# Side-chain swaps in a nanobody against a ribonuclease P protein

## The sequences and the site

The target, ribonuclease P protein component from Desulfobacterales: MRRTFTKTDRLRKSQEFKALSKKGKRHFSKLFIIICQKNNASRSRLGITVSKKVGKAVTRNRIKRIIRNFFRLNRHFLKESLDINVIARKASGEAEATAMCNQLEEWIKKVSDTRQE

The starting nanobody: QVQLVESGGALVQPGGSLRLSCAASGFTFGIIGARWYRQAPGKEREWVAGIYSYVGLKSYEDSVEGRFTISRDDARNTVYLQMNSLKPEDTAVYYCTKVAVNFRSDELLDYWGQGTQVTVSS

Computed backbone of the complex, before any changes:
Amino acid sequence: MRRTFTKTDRLRKSQEFKALSKKGKRHFSKLFIIICQKNNASRSRLGITVSKKVGKAVTRNRIKRIIRNFFRLNRHFLKESLDINVIARKASGEAEATAMCNQLEEWIKKVSDTRQE
Amino acid sequence: QVQLVESGGALVQPGGSLRLSCAASGFTFGIIGARWYRQAPGKEREWVAGIYSYVGLKSYEDSVEGRFTISRDDARNTVYLQMNSLKPEDTAVYYCTKVAVNFRSDELLDYWGQGTQVTVSS
């Protein structure tokens, strides 16, 4: 079964991004900074931040699309409901989709129980 | 042409074991992960287990954790689901799926097999 990414699956408001930035746990990688925090909702919510220094609009939209699809296809690996902001670093502008997915997998492993290594 | 072919489904008694296989062919692009879903008669498909290709992280639906093990053989492009301590409620058609980067669209897509029937009954 395939689900589209809906409004309730997104961080949308400036105050939601600000609150997450203040209290969230940070994960750093070459391509992304990922900030997350457990929420009280029944499902995870995803925000994506790609500034203009990463690249032109086509590049920025490509990055957003890859991240959204990764989340949509792989949300079952997250055991807890999280608010998540994925911040693209400059290096992501020239990264292949596979490299981006590998670093998102690393983040999921880190938020998951490490006993599964 | 991309194909996923499941095999290993059978009729088995409660408490028994089965090993399902999912062989992939025709993929000319990166495989991100593999998953098993199942669908019982009259019910919606449900996720059972998954494995990421890069980090090797495995995850399981709560009702099968401890009984089922997902694994892979990258040399054969094959993913397995070892199912132990089978129960009547495990009766379903089991589907293999793979998530891959589509070469043409640069998008992540899921690909599905045709399914294999597992029946657990005395």
């Amino acid at each position: 079964m395939r689900r589209t990414f809906t409004k309730t699956d997104r961080l949308r408001k400036s105050q939601e991004f600000k609150a997450l930035s203040k209290k969230g746990k940070r994960h750093f990688s070459k391509l992304f900074i990922i900030i997350c925090q457990k929420n009280n909702a029944s499902r995870s919510r995803l925000g994506i931040t790609v500034s203009k220094k990463v690249g032109k609009a086509v590049t920025r939209n490509r990055i957003k699309r890859i991240i959204r699809n990764f989340f949509r296809l792989n949300r079952h690996f997250l055991k807890e409901s999280l608010d998540i902001n994925v911040i693209a670093r400059k290096a992501s502008g020239e990264a292949e989709a596979t490299a981006m997915c590998n670093q998102l997998e690393e983040w999921i492993k880190k938020v998951s129980d490490t006993r599964q290594e | 042409q991309v194909q996923l072919v499941e095999s290993g489904g059978a009729l088995v008694q409660p408490g028994g074991s089965l090993r399902l296989s999912c062989a992939a062919s025709g993929f000319t692009f990166g495989i991100i992960g593999a998953r098993w879903y199942r669908q019982a008669p009259g019910k919606e498909r449900e996720w059972v287990a998954g494995i990421y290709s890069y980090v090797g992280l495995k995850s399981y639906e709560d009702s099968v954790e401890g009984r089922f093990t997902i694994s892979r053989d990258d040399a054969r492009n094959t993913v397995y689901l070892q199912m132990n301590s089978l129960k009547p409620e495990d009766t379903a058609v089991y589907y293999c799926t793979k998530v891959a980067v589509n070469f043409r669209s640069d998008e992540l897509l899921d690909y599905w097999g045709q399914g294999t029937q597992v029946t657990v009954s005395s």

The site is a largely helical face of the target, where Phe70, Leu73, Phe77 and Ile108 lie among charged residues such as Arg62, Lys79 and Glu105. Residues are numbered sequentially along each chain, without an antibody scheme.

All structures and outcomes here are computed predictions, and real binding may differ. Each round modifies the best design so far, called the reference, and is compared with it.

## CDR1 and the nonpolar contacts of CDR3

Round 1 swaps Ala34 to Ser, and in silico, affinity improves greatly over the starting design. Neither side chain at this CDR1 position keeps a steady contact with the target, so the contacts do not explain the gain. The Ser34 variant becomes the reference.

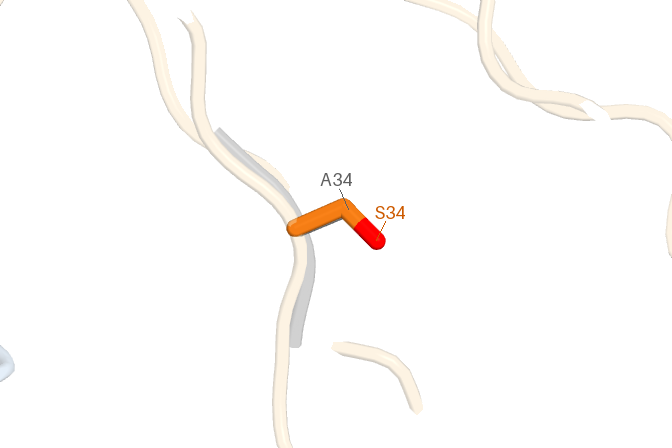
Ala34 to Ser, with no target residue near enough to draw; close-ups show the old side chain in gray, the new in orange and target residues in blue. Throughout, dashed lines are the polar contacts of just the one model drawn; the description keeps to bonds found in a majority of the models.

In round 2, Leu108 to Asp sharply reduces predicted binding. The CDR3 leucine rests against the target's Asn69, Phe70 and Cys101, whereas the variant cannot be placed on the target with confidence. A short, charged side chain probably suits this largely nonpolar patch poorly. Leu108 stays.

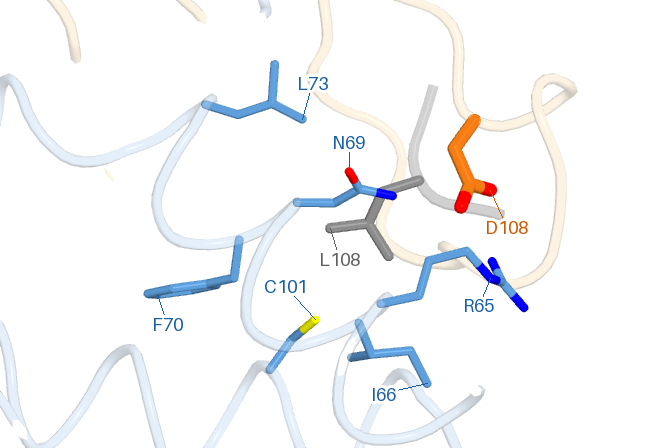
Leu108 to Asp, with target residues including Asn69, Phe70 and Cys101.

## CDR2 beside the target's Phe77 and Glu105

Round 3 swaps Leu57 to Phe, and the modelled complex is about as tight as the reference. The ring keeps leucine's contacts with the target's Phe77, Ile108 and Ser112 and adds Lys109, while binder Glu65 gains a salt bridge to target Lys79. These additions bring no clear benefit, and the reference is unchanged.

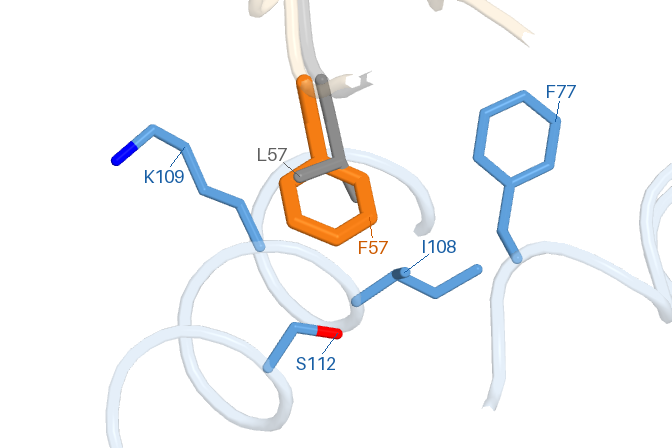
Leu57 to Phe, with target Phe77, Ile108, Lys109 and Ser112.

As for Ser53 to Asn, in round 4, the variant is predicted to bind more loosely. Both residues only graze target Glu105, but nearby binder Val55 loses its backbone hydrogen bond to that glutamate. The larger side chain may shift the loop, and Ser53 is retained.

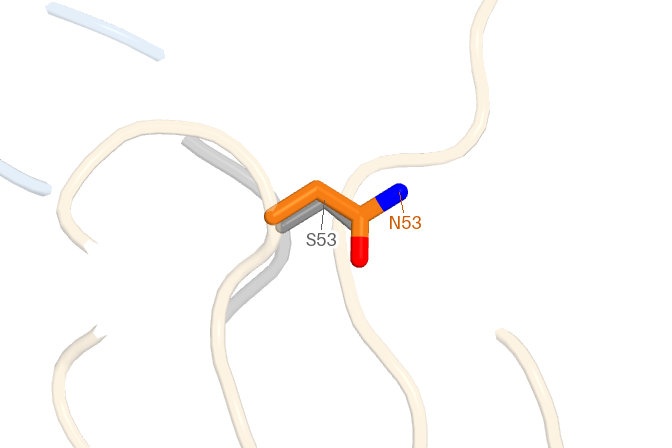
Ser53 to Asn, with no target residue close enough to be shown.

## Charged and nonpolar contacts across CDR2 and CDR3

Round 5 modifies the binder through Asp106 to Tyr, and its computed affinity falls steeply. The CDR3 aspartate forms a salt bridge with target Arg62. Tyrosine still lies against the arginine but cannot pair with its charge, which likely accounts for part of the loss. A new contact between binder Leu108 and target Leu73 does not compensate, and the swap is dropped.

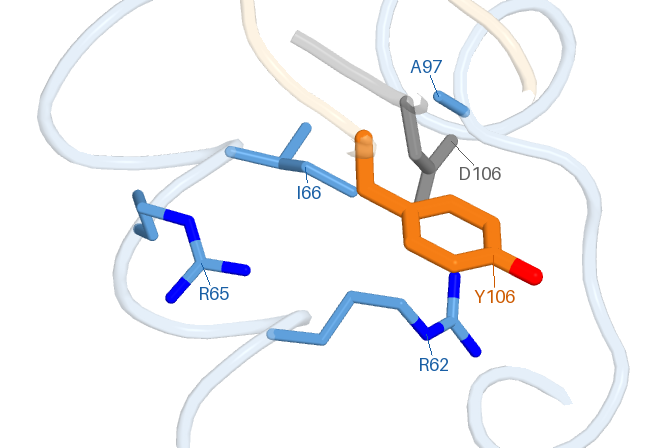
Asp106 to Tyr, with target Arg62, Arg65, Ile66 and Ala97.

With Leu57 to Asp in place in round 6, the binder is expected to fall far short of the reference. No reliable bound arrangement emerges for the variant. Aspartate is probably too short and polar to replace leucine against the target's Phe77, Ile108 and Ser112, and the reference stands.

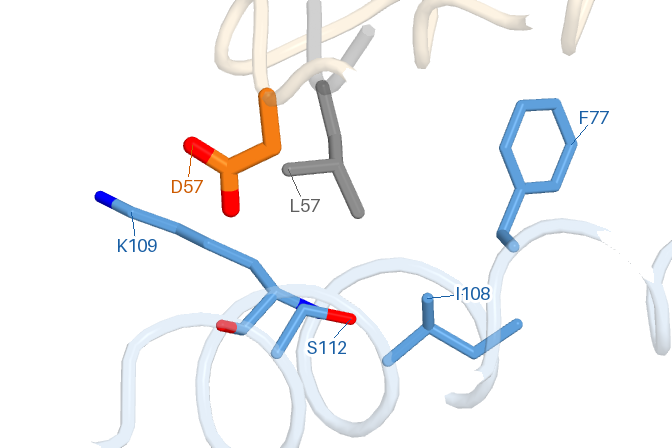
Leu57 to Asp, with target Phe77, Ile108, Lys109 and Ser112.

Round 7 swaps Tyr54 to Lys, and affinity in silico declines greatly. The CDR2 tyrosine lies against the target's Asn102 and Glu106, hydrogen bonds to Glu106 and makes a backbone hydrogen bond to Glu105. Lysine keeps only the Asn102 contact, and binder Val55 also loses its backbone bond to Glu105. Despite the nearby glutamates, no salt bridge forms, suggesting that an opposite charge cannot replace the ring's fit. Tyr54 is kept.

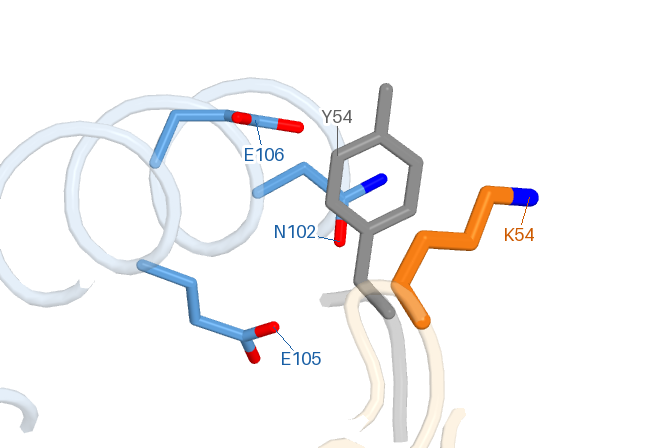
Tyr54 to Lys, with target Asn102, Glu105 and Glu106.

In round 8, Val99 to Phe reduces predicted binding. This CDR3 position trades its contact with target Leu73 for one with Asn74. Binder Tyr52 gains a hydrogen bond to the same asparagine, and binder Leu108 exchanges target Cys101 for Leu73. The bulky ring seems to rearrange the surrounding packing unfavorably, and Val99 stays.

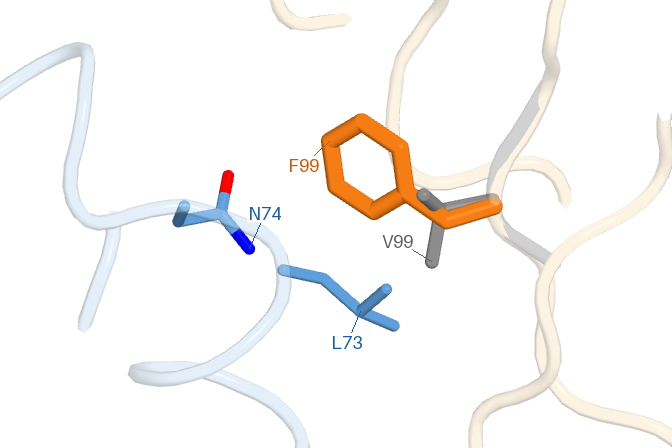
Val99 to Phe, with target Leu73 and Asn74.

Round 9 alters the binder through Asp106 to Ala, and its modelled affinity falls. Alanine touches the target's Arg62 and Ile66, and binder Leu108 again reaches target Leu73, but the salt bridge is gone. Both uncharged replacements thus point to the value of the charge pair, with tyrosine's bulk perhaps adding a further cost. Asp106 remains.

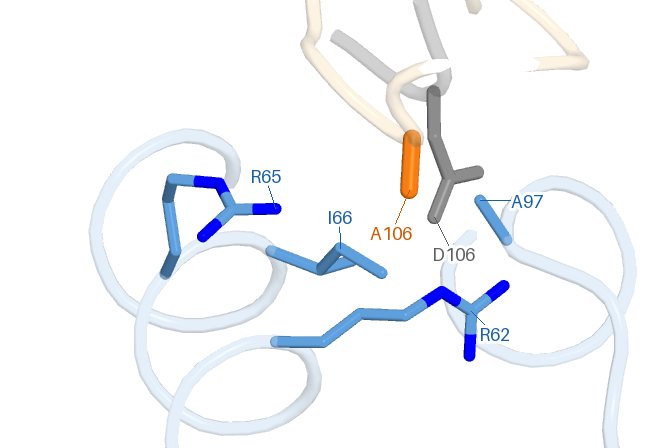
Asp106 to Ala, with target Arg62, Arg65, Ile66 and Ala97.

With Gly50 to Tyr and Leu108 to Pro together in round 10, the binder is predicted to underperform the reference by a wide margin. In the reference, Gly50 just brushes target Phe77, and Leu108 covers the target's Asn69, Phe70 and Cys101. The variant's position on the target is uncertain. Tyrosine could crowd the interface and proline could distort CDR3, but their effects cannot be separated. Neither is kept.

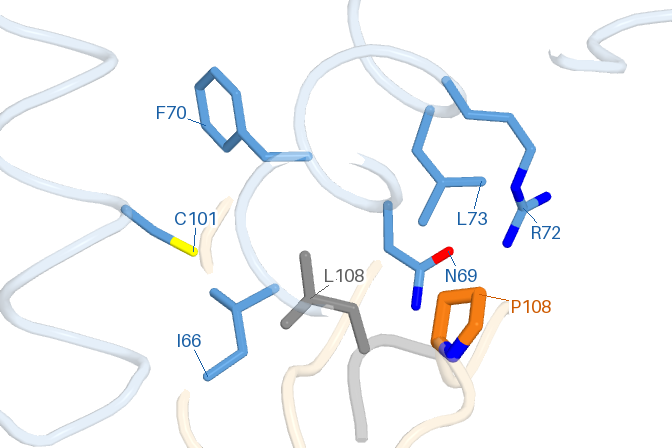
Leu108 to Pro, with the variant overlaid on the earlier design's pose near target Asn69, Phe70, Leu73 and Cys101.

## Around the target's Phe70 and Phe77

Round 11 combines Gly33 to Ala with Leu57 to Phe, and affinity in silico improves over the reference. In CDR1, Gly33 has no lasting target contact, whereas alanine reaches target Phe77. Phe57 again adds target Lys109 to leucine's contacts, and the salt bridge from binder Glu65 to target Lys79 reappears. Because Phe57 alone makes little difference in round 3, the gain probably depends on Ala33, by itself or in concert with Phe57. Its methyl group offers a small nonpolar surface to the target's ring. Both swaps enter the reference.

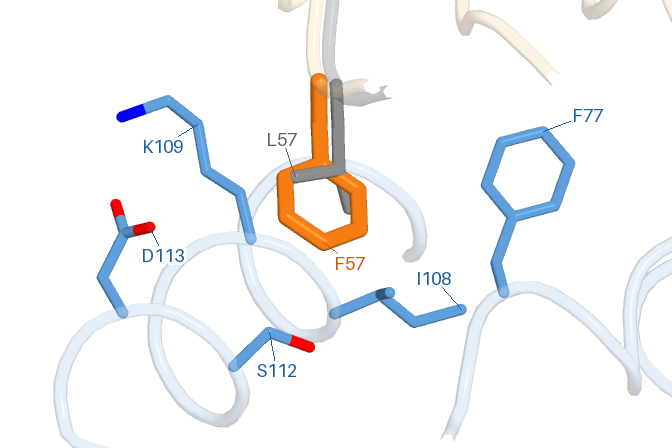
Leu57 to Phe, with target Phe77, Ile108, Lys109, Ser112 and Asp113.

In round 12, Leu108 to Ile leaves predicted binding essentially unaltered. Isoleucine preserves the contacts with the target's Asn69, Phe70 and Cys101 and adds Ile66. Set beside the aspartate result, this suggests that the patch favors a nonpolar side chain of this size, with either branching. The reference keeps leucine.

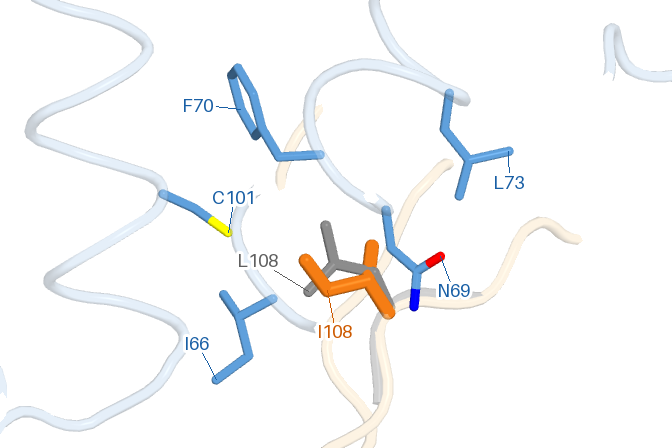
Leu108 to Ile, with target Ile66, Asn69, Phe70, Leu73 and Cys101.

## Along the target helix from Cys101 to Asp113

Round 13 swaps Val55 to Thr, and the computed complex is about as tight as the reference. Valine sits against the target's Glu105, Glu106 and Lys109. Threonine gives up Lys109 but hydrogen bonds to Glu105 through both backbone and side chain. Binder Arg35 and Tyr54 also gain packing against target Phe77 and Glu105, respectively. The new interactions may only offset the lost contact and the cost of taking a hydroxyl out of water. Val55 stays.

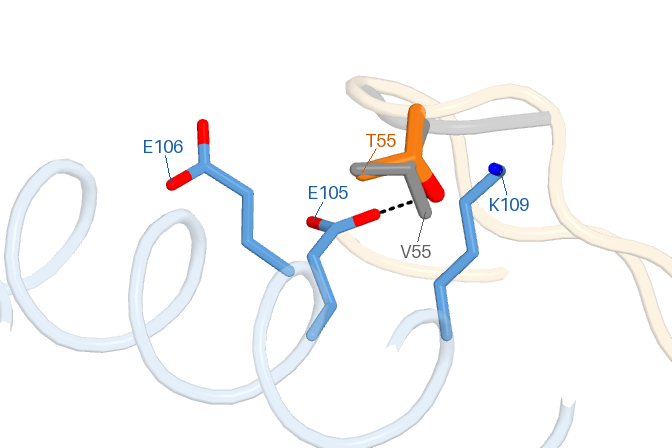
Val55 to Thr, with target Glu105, Glu106 and Lys109.

For Ile32 to Lys with Tyr52 to Arg, in round 14, the prediction is much looser binding. Position 32 exchanges packing against target Cys101 for a hydrogen bond to Asn102. Tyr52 contacts the target's Phe70, Asn74, Phe77, Glu105 and Ile108; arginine loses Ile108 but forms a hydrogen bond to Asn74 and a salt bridge to Glu105. Elsewhere, binder Phe57 loses target Lys109, while binder Tyr54 and Leu108 gain packing against target Glu105 and Leu73, respectively. Placing charges against nonpolar surface may cost more than the new bonds return, although neither swap can be blamed individually. Both are discarded.

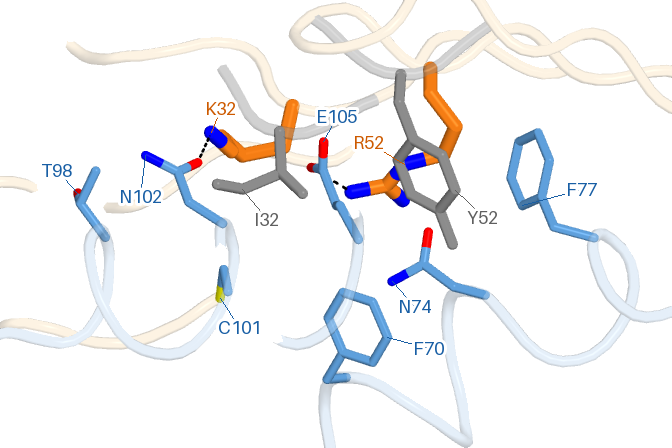
Tyr52 to Arg and Ile32 to Lys, with target residues including Phe70, Asn74, Phe77, Cys101, Asn102 and Glu105.

Round 15 modifies the binder through Tyr52 to Leu, and its expected affinity rises. Leucine retains the target's Phe77, Glu105 and Ile108 but releases Asn74 and Phe70, and binder Ile32 now meets the latter. Binder Tyr54 loses its hydrogen bond to target Glu106, and binder Val101 leaves target Ala97. The contacts alone do not explain the gain, though a smaller, wholly nonpolar side chain may fit more comfortably here. Leu52 joins the reference.

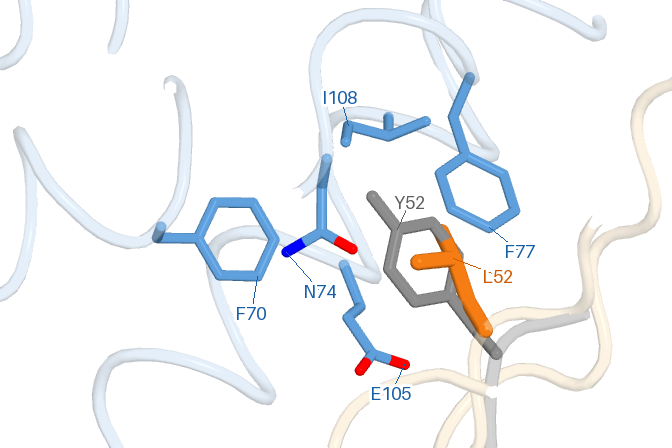
Tyr52 to Leu, with target Phe70, Asn74, Phe77, Glu105 and Ile108.

With Phe57 to Arg in place in round 16, the binder is predicted to roughly match the reference. Arginine leaves the target's Phe77 and Ile108, stays against Lys109 and Ser112, and forms a salt bridge with Asp113. Binder Val101 also regains target Ala97. The charge pair seems to make up for the lost nonpolar packing, a trade unavailable to the short, negative aspartate of round 6. Phe57 is retained.

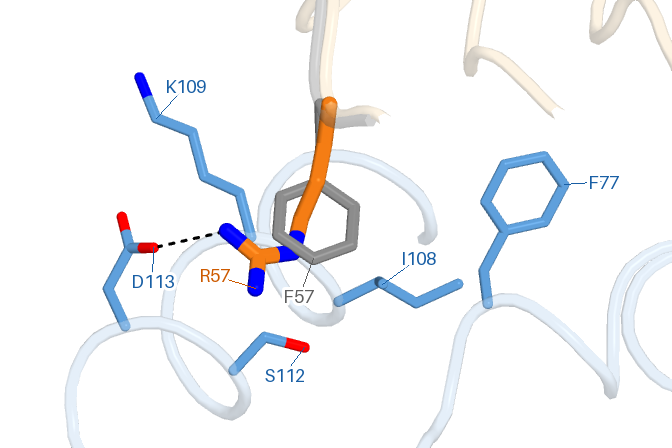
Phe57 to Arg, with target Phe77, Ile108, Lys109, Ser112 and Asp113.

## The whole interface

The best design overall comes from round 15 and carries Gly33 to Ala, Ala34 to Ser, Tyr52 to Leu and Leu57 to Phe. It is predicted to bind far better than the starting nanobody, and its interface is modelled with confidence.

Its sequence: QVQLVESGGALVQPGGSLRLSCAASGFTFGIIASRWYRQAPGKEREWVAGILSYVGFKSYEDSVEGRFTISRDDARNTVYLQMNSLKPEDTAVYYCTKVAVNFRSDELLDYWGQGTQVTVSS

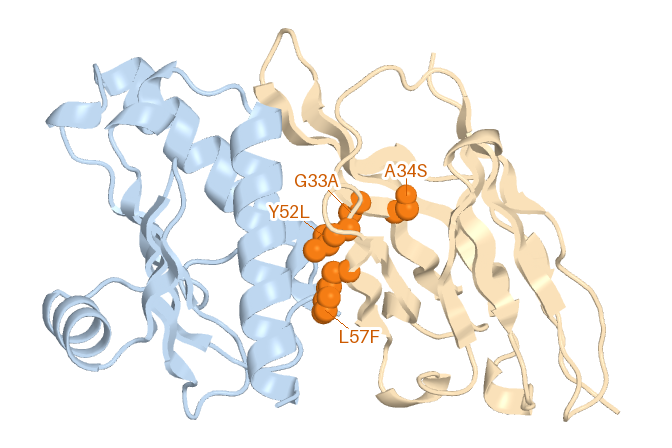
The final complex, with the target in pale blue, the binder in pale orange and side chains that differ from the start as orange spheres.

The predictions favor a binder that covers the target's Phe70, Leu73, Phe77 and Ile108 with modestly sized nonpolar side chains: Ile32, Ala33, Leu52, Val99, and leucine or isoleucine at 108. Around these, they favor binder Asp106 paired with target Arg62, and a CDR2 with Ser53, Tyr54 and valine or threonine at 55, whose backbone bonds to target Glu105. Binder position 57 accepts leucine, phenylalanine or arginine, each long enough to reach the target helix. Serine is strongly preferred over alanine at binder position 34, for reasons the contacts do not reveal.

The binder changes to avoid, on these predictions, are aspartate at 57 or 108, lysine at 54, added bulk at 53 or 99, and loss of the negative charge at 106. Lys32 with Arg52 and Tyr50 with Pro108 are disfavored as pairs. Extra contacts alone are a poor guide to predicted affinity on this surface.